# Fitting a nanobody to a greasy, charged helical surface

Today's target was an HTH marR-type domain-containing protein from Chloroflexota. Proteins of the MarR family are typically transcription regulators that bind DNA. The binder was a nanobody, a single antibody domain that reaches its target mainly through three loops, CDR1, CDR2 and CDR3. No binding was measured here: every structure, and every verdict on a change, came out of a computation.

The target sequence: MADASHIYNLLKEIFFLIDDGDRQLFSQYNLSVPRFYILWHLRNEPGISSRRLSELMICDKSNITRLSKGLESDGLVVRQPHETDGRALRLYLTERGERICREAFEAHQAYNDQRLTCYPGDAQEDLQQYLERLKDNLFTELYVNGVVTDV

The starting binder: QVQLVESGGGSVQAGGSLRLSCAASGTISSVHALGWFRQAPGKEREGVAALVLTTGYKYYADSVKGRFTVSLDNAKNTVYLQMNSLKPEDTALYYCAAFPLKISYMRRVSPKIYWGQGTQVTVSA

In silico complex, binder last:
């Protein structure tokens, strides 16, 4: 019989194992996980500001500025003046940053495919449906049911 | 930024039906879910129904299950709330809400909610 406490523990343990594997993978490119996702956002939305980037990531603005400066120092990112707002900066990938981001992204996608090879395709579809249903239930409980809106 | 415009409110006798509409505009592609909330005089705003756009998952509060139906017209970016078998307890100002941020591995903050101005529903005994 299914045990909710065991399922809860499995979800938490799987998250930590995925996180550990991600950290090991990205370290091969001299990237932390947040530094990779900065590059990824810049690849998807060239010219994004530090403010918008902090909204898309879980880091506060000071952390985004620090991480971006480190990426700039490493030759992966450049900052350019905004063409219509003299106080704004646009963030772009360098050629080297684009290549490293692409390679790390492709490696991560292959790793995610490999992570799921314990299941055949139809089982992967079932897993996706179960996880989507759980996510939708948790989302609506937290944000529509009003339980979290006052916290 | 998302703008929401509700319509379809009005007065009806108990047992009647109303259909609320919420037209959404702006950066709609970033919206994860659309929902309906209501607030009666002297009470807190409460969730009524919601639709998760990526999966089609529908949520209903226990007090409205089996009587209310949420649906979406993708072509018009409009969410509907069909309210059947209305009761005096359903009397409230009904708000459309948009949840424009998806929950992702890099975002743990509560989603910012965009609200409409509301449409009044009054159900007389």
């Amino acid at each position: 019989m299914a045990d909710a406490s065991h399922i809860y523990n499995l979800l938490k343990e799987i998250f930590f194992l995925i996180d550990d594997g991600d950290r090991q993978l990205f370290s091969q490119y001299n990237l932390s996980v947040p530094r990779f996702y900065i590059l990824w956002h810049l690849r998807n939305e060239p010219g994004i500001s530090s403010r918008r980037l902090s909204e898309l990531m879980i880091c506060d603005k000071s952390n985004i500025t620090r991480l971006s400066k480190g990426l700039e120092s490493d030759g992966l990112v450049v900052r350019q003046p905004h063409e219509t707002d003299g106080r704004a900066l646009r963030l772009y990938l360098t050629e080297r940053g684009e290549r490293i981001c692409r390679e790390a992204f492709e490696a991560h996608q292959a790793y995610n495919d490999q992570r799921l090879t314990c299941y055949p395709g139809d089982a992967q579809e079932d897993l996706q449906q179960y996880l989507e249903r759980l996510k939708d239930n948790l989302f609506t409980e937290l944000y529509v049911n009003g339980v979290v809106t006052d916290v | 930024q998302v703008q929401l415009v509700e319509s379809g409110g009005g007065s009806v006798q108990a047992g009647g039906s109303l259909r609320l509409s919420c037209a959404a505009s702006g950066t709609i592609s970033s919206v994860h879910a659309l929902g309906w909330f209501r607030q009666a005089p002297g009470k807190e705003r409460e969730g009524v129904a919601a639709l998760v756009l990526t999966t089609g998952y529908k949520y209903y509060a226990d007090s409205v299950k089996g009587r209310f139906t949420v649906s979406l017209d993708n072509a018009k970016n409009t969410v509907y709330l069909q309210m059947n078998s209305l009761k005096p307890e359903d009397t409230a100002l009904y708000y459309c809400a948009a949840f424009p941020l998806k929950i992702s591995y890099m975002r743990r903050v509560s989603p910012k909610i965009y609200w409409g101005q509301g449409t009044q529903v009054t159900v007389s005994a």

Numbering runs straight along each chain, not by an antibody scheme. The chemical problem was a mixed surface. The target offered greasy and aromatic side chains, among them Tyr37, Met57, Ile58, Phe139, Tyr143 and Val144, beside the charged Glu132, Arg133 and Asp136. A binder had to bury the first group without mishandling the second. Each mutant below was compared with the parent sequence, meaning the best design up to that point.

## 1. Tyr57→Glu and Val109→Ile

Tyr57, in the binder's CDR2, lay against the target's Arg133, Asp136 and Thr140. Val109, in CDR3, made slight contact with Tyr143. This mutant replaced them with glutamate and isoleucine.

The paired substitutions on the target: probable impairment, so the parent sequence stood. Neither new side chain settled into a placement whose contacts could be trusted. One likely factor is charge, since Glu57 would bring a negative group close to the target's Asp136.

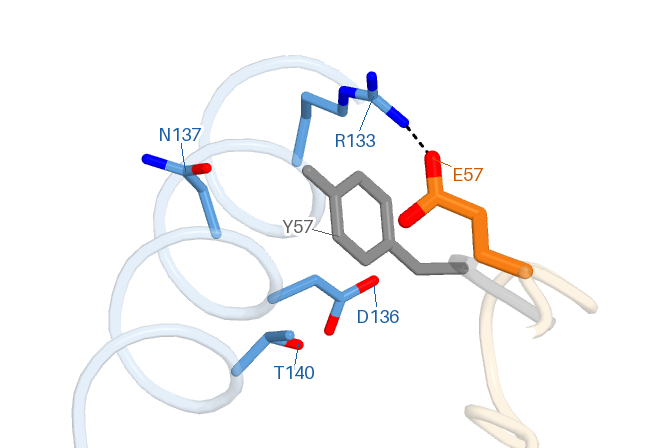
Close-up of Tyr57→Glu, with the old side chain in gray, the new one in orange, and the target's Arg133, Asp136, Asn137 and Thr140 in blue. These views use one predicted model apiece and draw its polar contacts as dashes; the description keeps to bonds found in a majority of the models.

## 2. Tyr57→Phe and Arg108→Lys

The same Tyr57 was changed to phenylalanine, which keeps the ring and drops the hydroxyl. In CDR3, Arg108, resting on the target's Ile58, became lysine.

With both substitutions, the interface was predicted to become neither stronger nor weaker, and the parent sequence was kept. Phe57 held Arg133, Asp136 and Thr140 and also met Asn137, while Lys108 stayed on Ile58. Both substitutions were conservative, in ring and in charge, which probably explains the small effect.

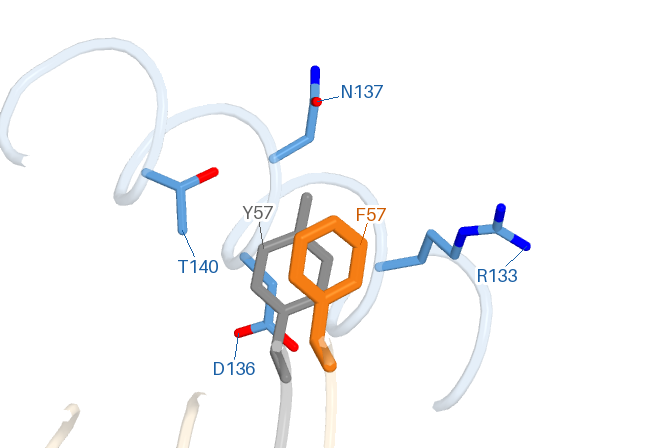
Close-up of Tyr57→Phe beside the target's Arg133, Asp136, Asn137 and Thr140.

## 3. Ala50→Ile, Tyr57→Asp and Arg108→Gln

Ala50, in CDR2, sat against the target's Val144. It became isoleucine, while Tyr57 became aspartate and Arg108, still over Ile58, became glutamine.

Carrying these substitutions, the binder was predicted to bind worse than the parent sequence, which remained in place. None of the new contacts could be read reliably. Asp57 probably raised the same difficulty as glutamate, an acid near Asp136, but the three changes cannot be separated.

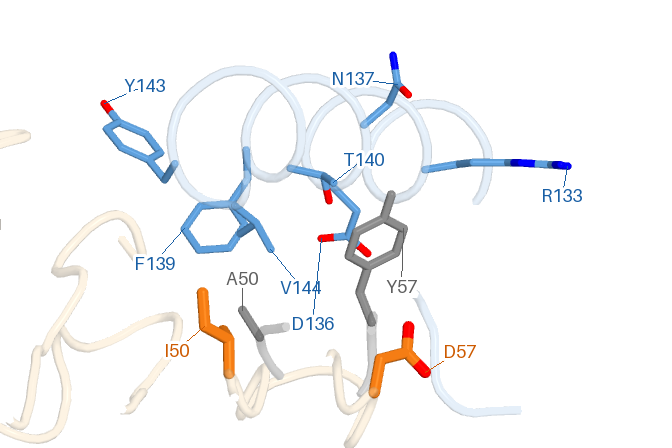
Close-up of Tyr57→Asp and Ala50→Ile near the target's Arg133, Asp136, Asn137, Phe139, Thr140, Tyr143 and Val144.

## 4. His32→Phe, Tyr57→Ile and Tyr105→Asn

His32, in CDR1, lay on the target's Phe139. Tyr57 kept its place by Arg133, Asp136 and Thr140, and Tyr105, in CDR3, covered Tyr37. They became phenylalanine, isoleucine and asparagine.

Together the substitutions appeared, by prediction, to impair binding to the target, and none was carried forward. The new side chains had no dependable placement. The mutant gave up aromatic rings at 57 and 105, a plausible loss on a surface this rich in nonpolar groups.

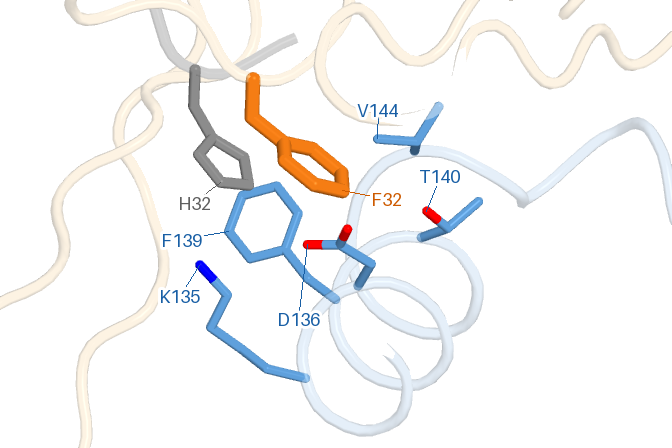
Close-up of His32→Phe by the target's Lys135, Asp136, Phe139, Thr140 and Val144.

## 5. His32→Tyr, Met106→Phe and Arg108→Lys

Here His32, on Phe139, became tyrosine. Met106, a CDR3 residue against the target's Tyr37 and Met57, became phenylalanine, and Arg108, on Ile58, became lysine.

Predicted binding affinity following these substitutions turned out higher, and all three entered the parent sequence. Tyr32 kept Phe139, added Lys135 and formed a hydrogen bond to Asp136. Phe106 held the same neighbors as methionine, whereas Lys108 touched Ile58 only lightly. The likeliest contributor is Tyr32, which pairs an aromatic ring with a polar hydroxyl, though no mutant tested it alone.

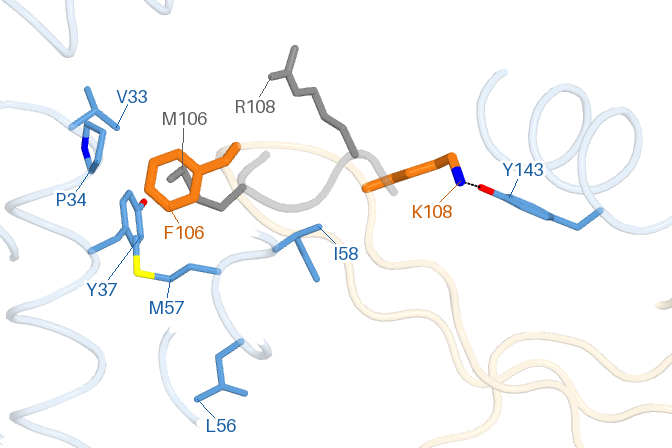
Close-up of Met106→Phe and Arg108→Lys around the target's Val33, Pro34, Tyr37, Leu56, Met57, Ile58 and Tyr143.

## 6. Tyr57→Phe and Arg107→Gly

Tyr57 now touched Arg133, Asp136, Asn137 and Thr140, with a hydrogen bond to Asn137. It became phenylalanine. Arg107, in CDR3, had no lasting contact with the target and became glycine.

The pair on the target: probable improvement, and both substitutions were carried forward. Phe57 kept all the same neighbors without the hydrogen bond, and Gly107 remained clear of the target. Since Tyr57→Phe had looked neutral in the second mutant, the gain may owe something to losing the arginine or to the changed background; the contacts do not decide it.

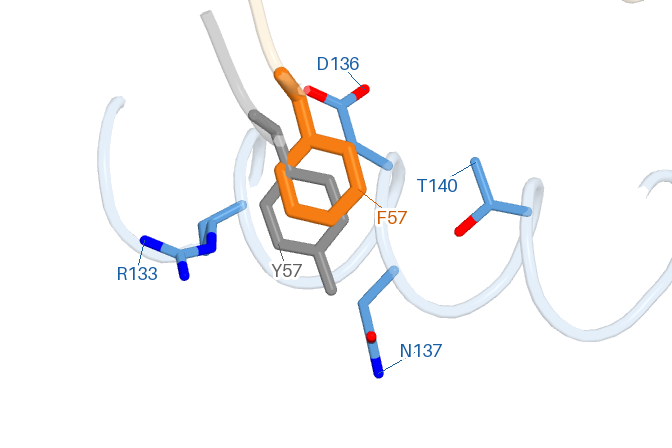
Close-up of Tyr57→Phe with the target's Arg133, Asp136, Asn137 and Thr140.

## 7. Phe99→Ile, Val109→Ile, Pro111→Leu and Lys112→Met

All four positions lie in CDR3. Phe99 packed against the target's Phe139 and Val144, Val109 and Pro111 both met Tyr143, and Lys112 had no steady partner.

Under these substitutions, the interface was predicted to become neither stronger nor weaker, so the parent sequence was unchanged. Ile99 kept Phe139 but let go of Val144, Ile109 weakened its hold on Tyr143, Leu111 kept it, and Met112 grazed Val151. Every newcomer was nonpolar, which probably let the patch tolerate the exchange.

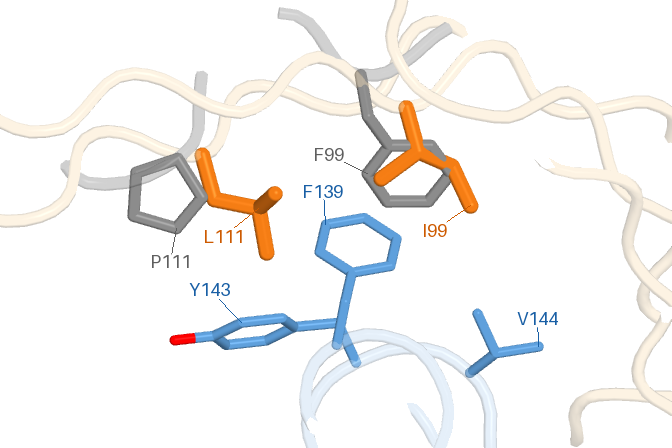
Close-up of Phe99→Ile and Pro111→Leu against the target's Phe139, Tyr143 and Val144.

## 8. Ala50→Ile, Val52→Tyr, Ile103→Tyr and Ser104→Tyr

In CDR2, Ala50 touched Val144 and Val52 touched Asp136. In CDR3, Ile103 brushed the target's Ile58 and Ser104 rested on it. This mutant put isoleucine at 50 and tyrosine at the other three positions.

Carrying them, the binder was predicted to bind worse than the parent sequence, which was retained. Tyr52 did gain Phe139 and hydrogen bonds to Thr140, but the whole binder shifted, and Phe57 lost Asp136, Asn137 and Thr140. The added bulk probably forced that move.

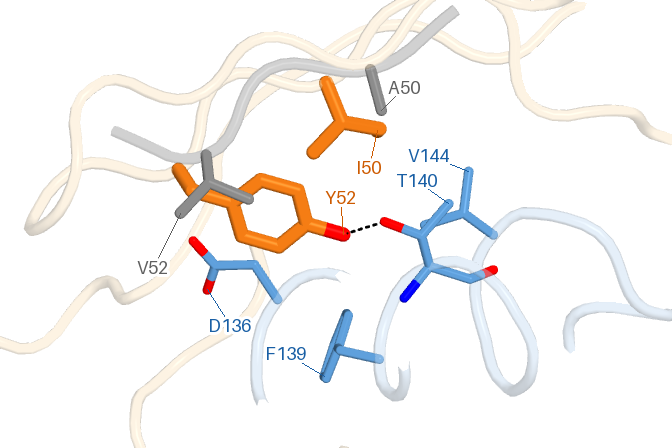
Close-up of Val52→Tyr and Ala50→Ile near the target's Asp136, Phe139, Thr140 and Val144.

## 9. Lys102→Arg, Phe106→Met, Ser110→Lys and Pro111→Val

These were CDR3 changes again. Lys102 and Ser110 lay on Ile58, Phe106 reached Pro34, Met57, Cys59 and Leu67, and Pro111 met Tyr143.

The set appeared, by prediction, to improve binding to the target, and all four substitutions joined the parent sequence. Arg102 stayed on Ile58 and hydrogen-bonded to the backbone of Glu55 and Leu56. Val111 added Phe139 to Tyr143. Met106 kept only Pro34, and Lys110 merely skimmed Ile58. The arginine's extra hydrogen-bonding capacity is a reasonable source of the gain, but it arrived in company.

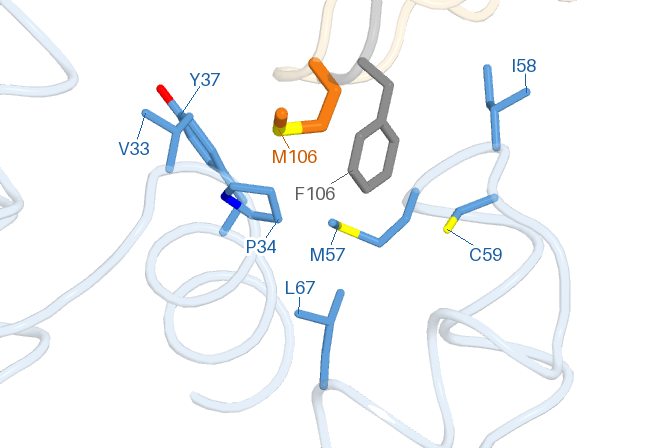
Close-up of Phe106→Met among the target's Val33, Pro34, Tyr37, Met57, Ile58, Cys59 and Leu67.

## 10. Pro100→Val and Tyr105→Pro

Pro100, in CDR3, made no lasting contact. Tyr105, further along the loop, lay against the target's Tyr37, Trp40 and His41, with a hydrogen bond to Trp40. They became valine and proline.

Predicted binding affinity following the two substitutions turned out higher, and both were carried forward. Yet Pro105 kept only Tyr37, and Val100 still touched nothing steadily. The contacts do not explain this gain.

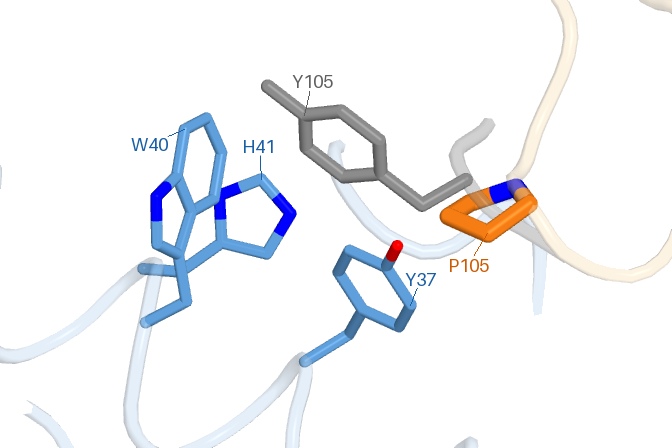
Close-up of Tyr105→Pro by the target's Tyr37, Trp40 and His41.

## 11. Ala50→Gly and Phe99→Trp

Ala50 was on Val144, and Phe99 was lodged among Phe139, Tyr143 and Val144. Glycine and tryptophan replaced them.

The pair on the target: probable impairment, leaving the parent sequence as it was. Trp99 kept its neighbors and even hydrogen-bonded to the backbone of Tyr143, but Gly50 barely reached Val144 and Val111 lost Phe139. Tryptophan's greater size may have disturbed its surroundings.

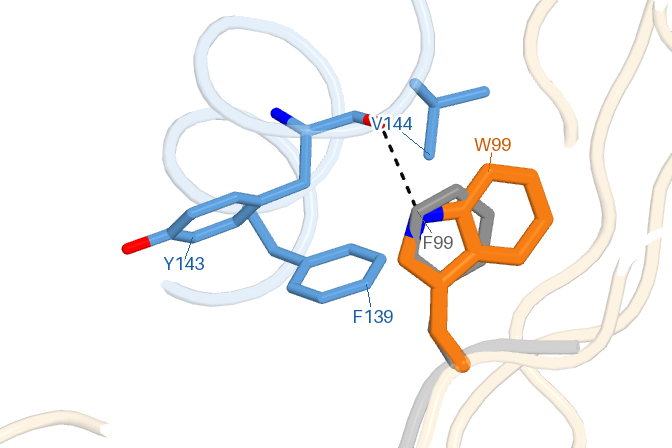
Close-up of Phe99→Trp with the target's Phe139, Tyr143 and Val144.

## 12. Tyr32→Phe, Leu101→Gln, Pro105→Leu and Val111→Leu

Tyr32 held Lys135 and Phe139 and hydrogen-bonded to Asp136. In CDR3, Leu101 packed on Phe139, Pro105 on Tyr37, and Val111 on Phe139 and Tyr143.

Under these substitutions, the interface was predicted to become much weaker, and none was kept. Phe32 retained only Phe139, Gln101 scarcely touched it, and Leu111 retained only Tyr143, although Leu105 added Trp40. The missing hydroxyl at 32 and a polar group at 101 both plausibly hurt.

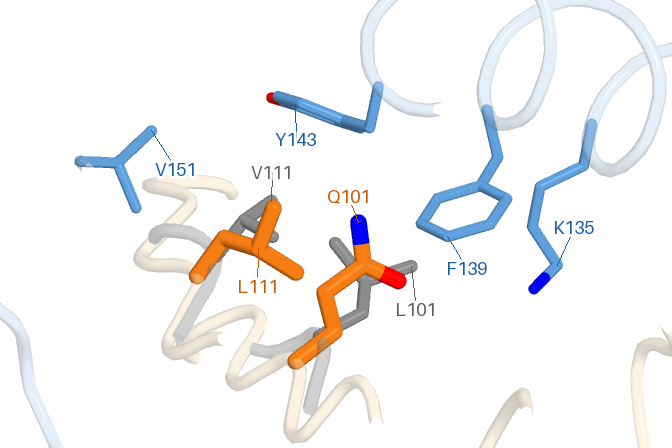
Close-up of Val111→Leu and Leu101→Gln near the target's Lys135, Phe139, Tyr143 and Val151.

## 13. Phe57→Thr and Ile113→Lys

Phe57 lay across Arg133, Asp136, Asn137 and Thr140. Ile113, late in CDR3, lightly touched Val148, Thr149 and Asp150. They became threonine and lysine.

Carrying both, the binder was predicted to bind like the parent sequence, which stayed in place. Thr57 kept only Asp136 but formed a hydrogen bond to it, and Lys113 still brushed Val148 and Asp150. That polar contact may have offset the lost ring.

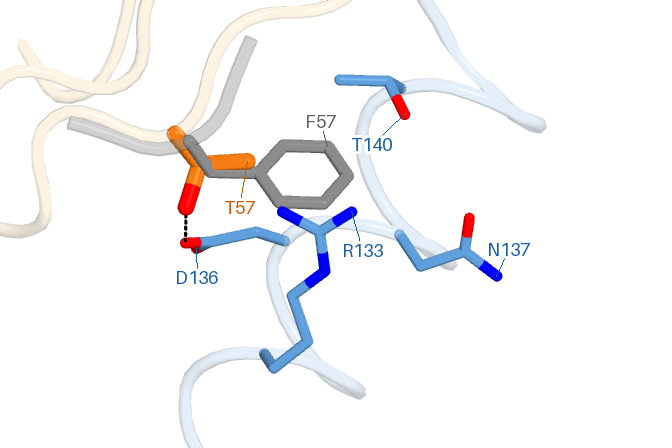
Close-up of Phe57→Thr beside the target's Arg133, Asp136, Asn137 and Thr140.

## 14. Tyr32→Phe, Leu101→Met, Val111→Gly and Ile113→Val

The old contacts were Tyr32 with Lys135, Phe139 and Asp136, Leu101 with Phe139, Val111 with Phe139 and Tyr143, and Ile113 lightly with Val148, Thr149 and Asp150.

The set appeared, by prediction, to impair binding to the target severely, and it was dropped. Phe32 kept its packing but lost the hydrogen bond to Asp136. Met101 packed well, even adding Tyr143, while Gly111 touched nothing steadily. Glycine has no side chain to fill that space, a probable part of the loss.

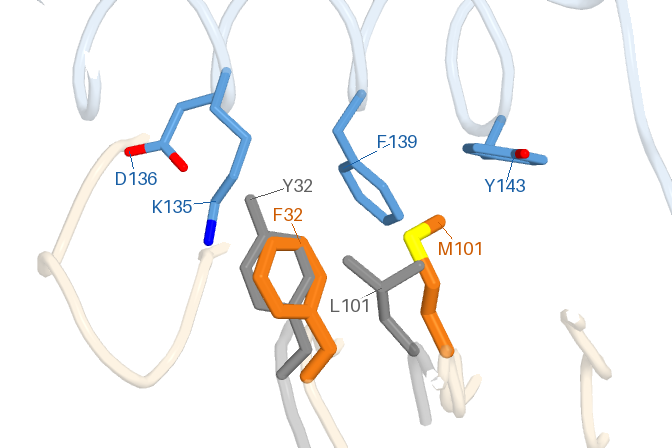
Close-up of Tyr32→Phe and Leu101→Met by the target's Lys135, Asp136, Phe139 and Tyr143.

## 15. Phe99→Tyr and Pro105→Leu

Phe99 sat among Phe139, Tyr143 and Val144, and Pro105 on Tyr37. Tyrosine and leucine took their places.

Predicted binding affinity following this pair turned out lower, so the parent sequence held. Still, Tyr99 kept every neighbor and added a hydrogen bond to the backbone of Tyr143, and Leu105 kept Tyr37. The contacts do not account for the drop.

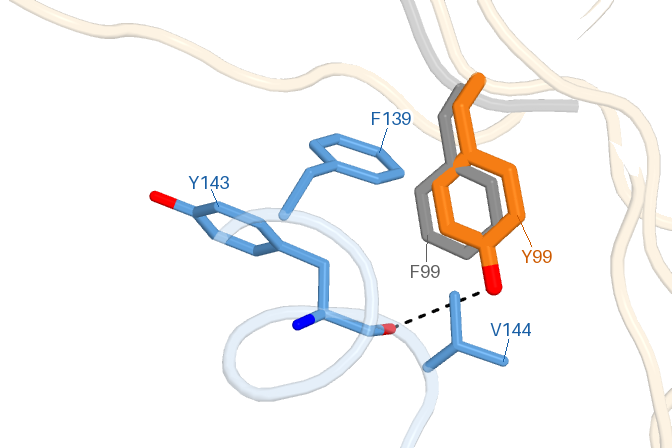
Close-up of Phe99→Tyr with the target's Phe139, Tyr143 and Val144.

## 16. Ala33→Glu, Val100→Glu, Leu101→Lys and Ile103→Thr

Ala33, in CDR1, grazed Phe139, and Leu101 packed on it. Val100 had no steady contact, and Ile103 brushed Ile58.

These substitutions on the target: probable impairment, and a large one; none was retained. No new contact could be read with assurance. Placing charged groups at 33 and 101, beside greasy Phe139, is the likeliest fault.

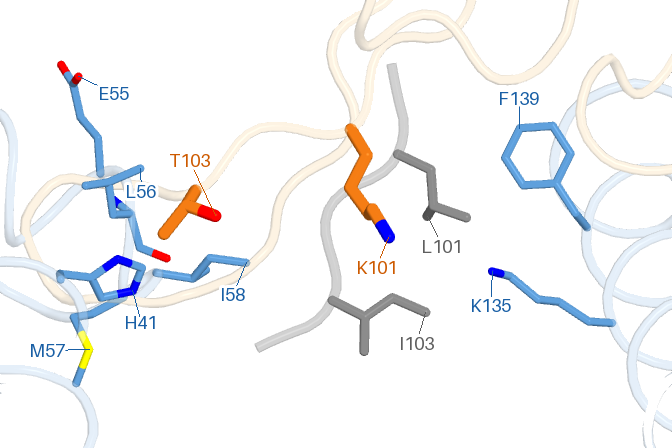
Close-up of Leu101→Lys and Ile103→Thr, laid onto the earlier design's pose, near the target's His41, Glu55, Leu56, Met57, Ile58, Lys135 and Phe139.

## 17. Phe57→Leu and Ser104→Tyr

Phe57 again covered Arg133, Asp136, Asn137 and Thr140, and Ser104 rested on Ile58. They became leucine and tyrosine.

With both in place, the interface was predicted to become much weaker, and the parent sequence was kept. Leu57 lost Asn137 and Thr140, Tyr104 added Leu56 to Ile58, and Thr55 lost Glu132. Leucine offers neither phenylalanine's ring nor threonine's hydroxyl, which may be why it fared badly.

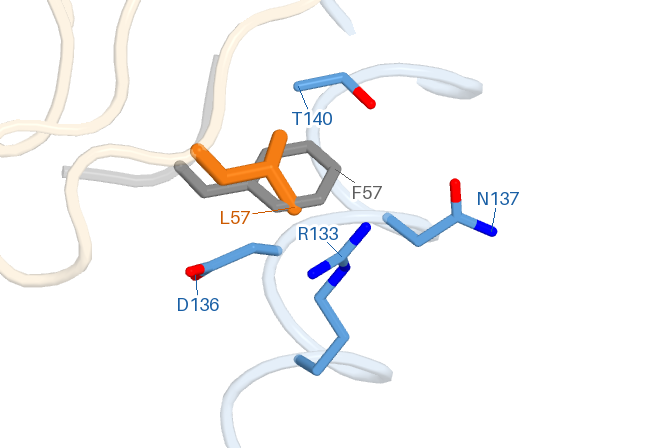
Close-up of Phe57→Leu beside the target's Arg133, Asp136, Asn137 and Thr140.

## The best design

The best design was therefore the parent sequence set by the tenth mutant, predicted to bind far better than the start: QVQLVESGGGSVQAGGSLRLSCAASGTISSVYALGWFRQAPGKEREGVAALVLTTGFKYYADSVKGRFTVSLDNAKNTVYLQMNSLKPEDTALYYCAAFVLRISPMGKVKVKIYWGQGTQVTVSA

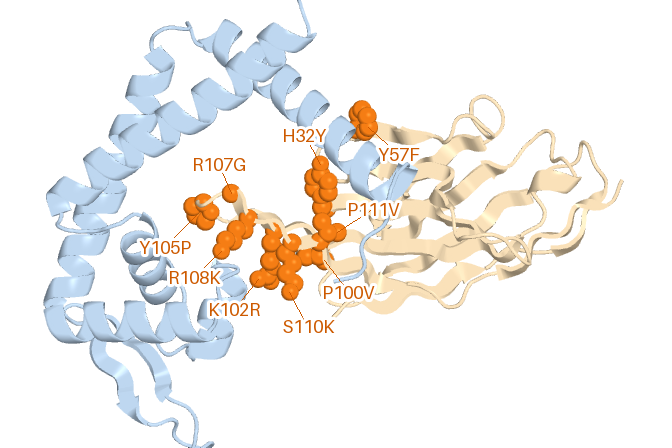
The whole final complex, with the target in pale blue, the binder in pale orange, and side chains that differ from the start as orange spheres.

## What this target wants from a binder

At position 32, the predictions favor tyrosine, which packs on Phe139 and Lys135 and hydrogen-bonds to Asp136. Phenylalanine appeared there only in losing mutants, always with other changes.

At 57, they favor an aromatic ring across Arg133, Asp136, Asn137 and Thr140. Threonine was tolerated; glutamate, aspartate, isoleucine and leucine all sat in weaker mutants. An acid facing Asp136 is best avoided.

Around Phe139, Tyr143 and Val144, they favor keeping Phe99, Leu101 and Val111, a compact nonpolar group. Isoleucine at 99 and leucine at 111 passed together once, but larger or more polar aromatics at 99 did not help, nor did polar or charged groups at 101. Ala50, against Val144, is best left alone, since both isoleucine and glycine coincided with losses.

Near Tyr37 and Ile58, Pro105 and small Ser104 look preferable, with Arg102 reaching the backbone of Glu55 and Leu56. Positions 106 and 108 accepted more than one side chain. Most of these substitutions traveled in groups, so each lesson is a lead to test singly, and whether any of these designs truly binds is still unknown.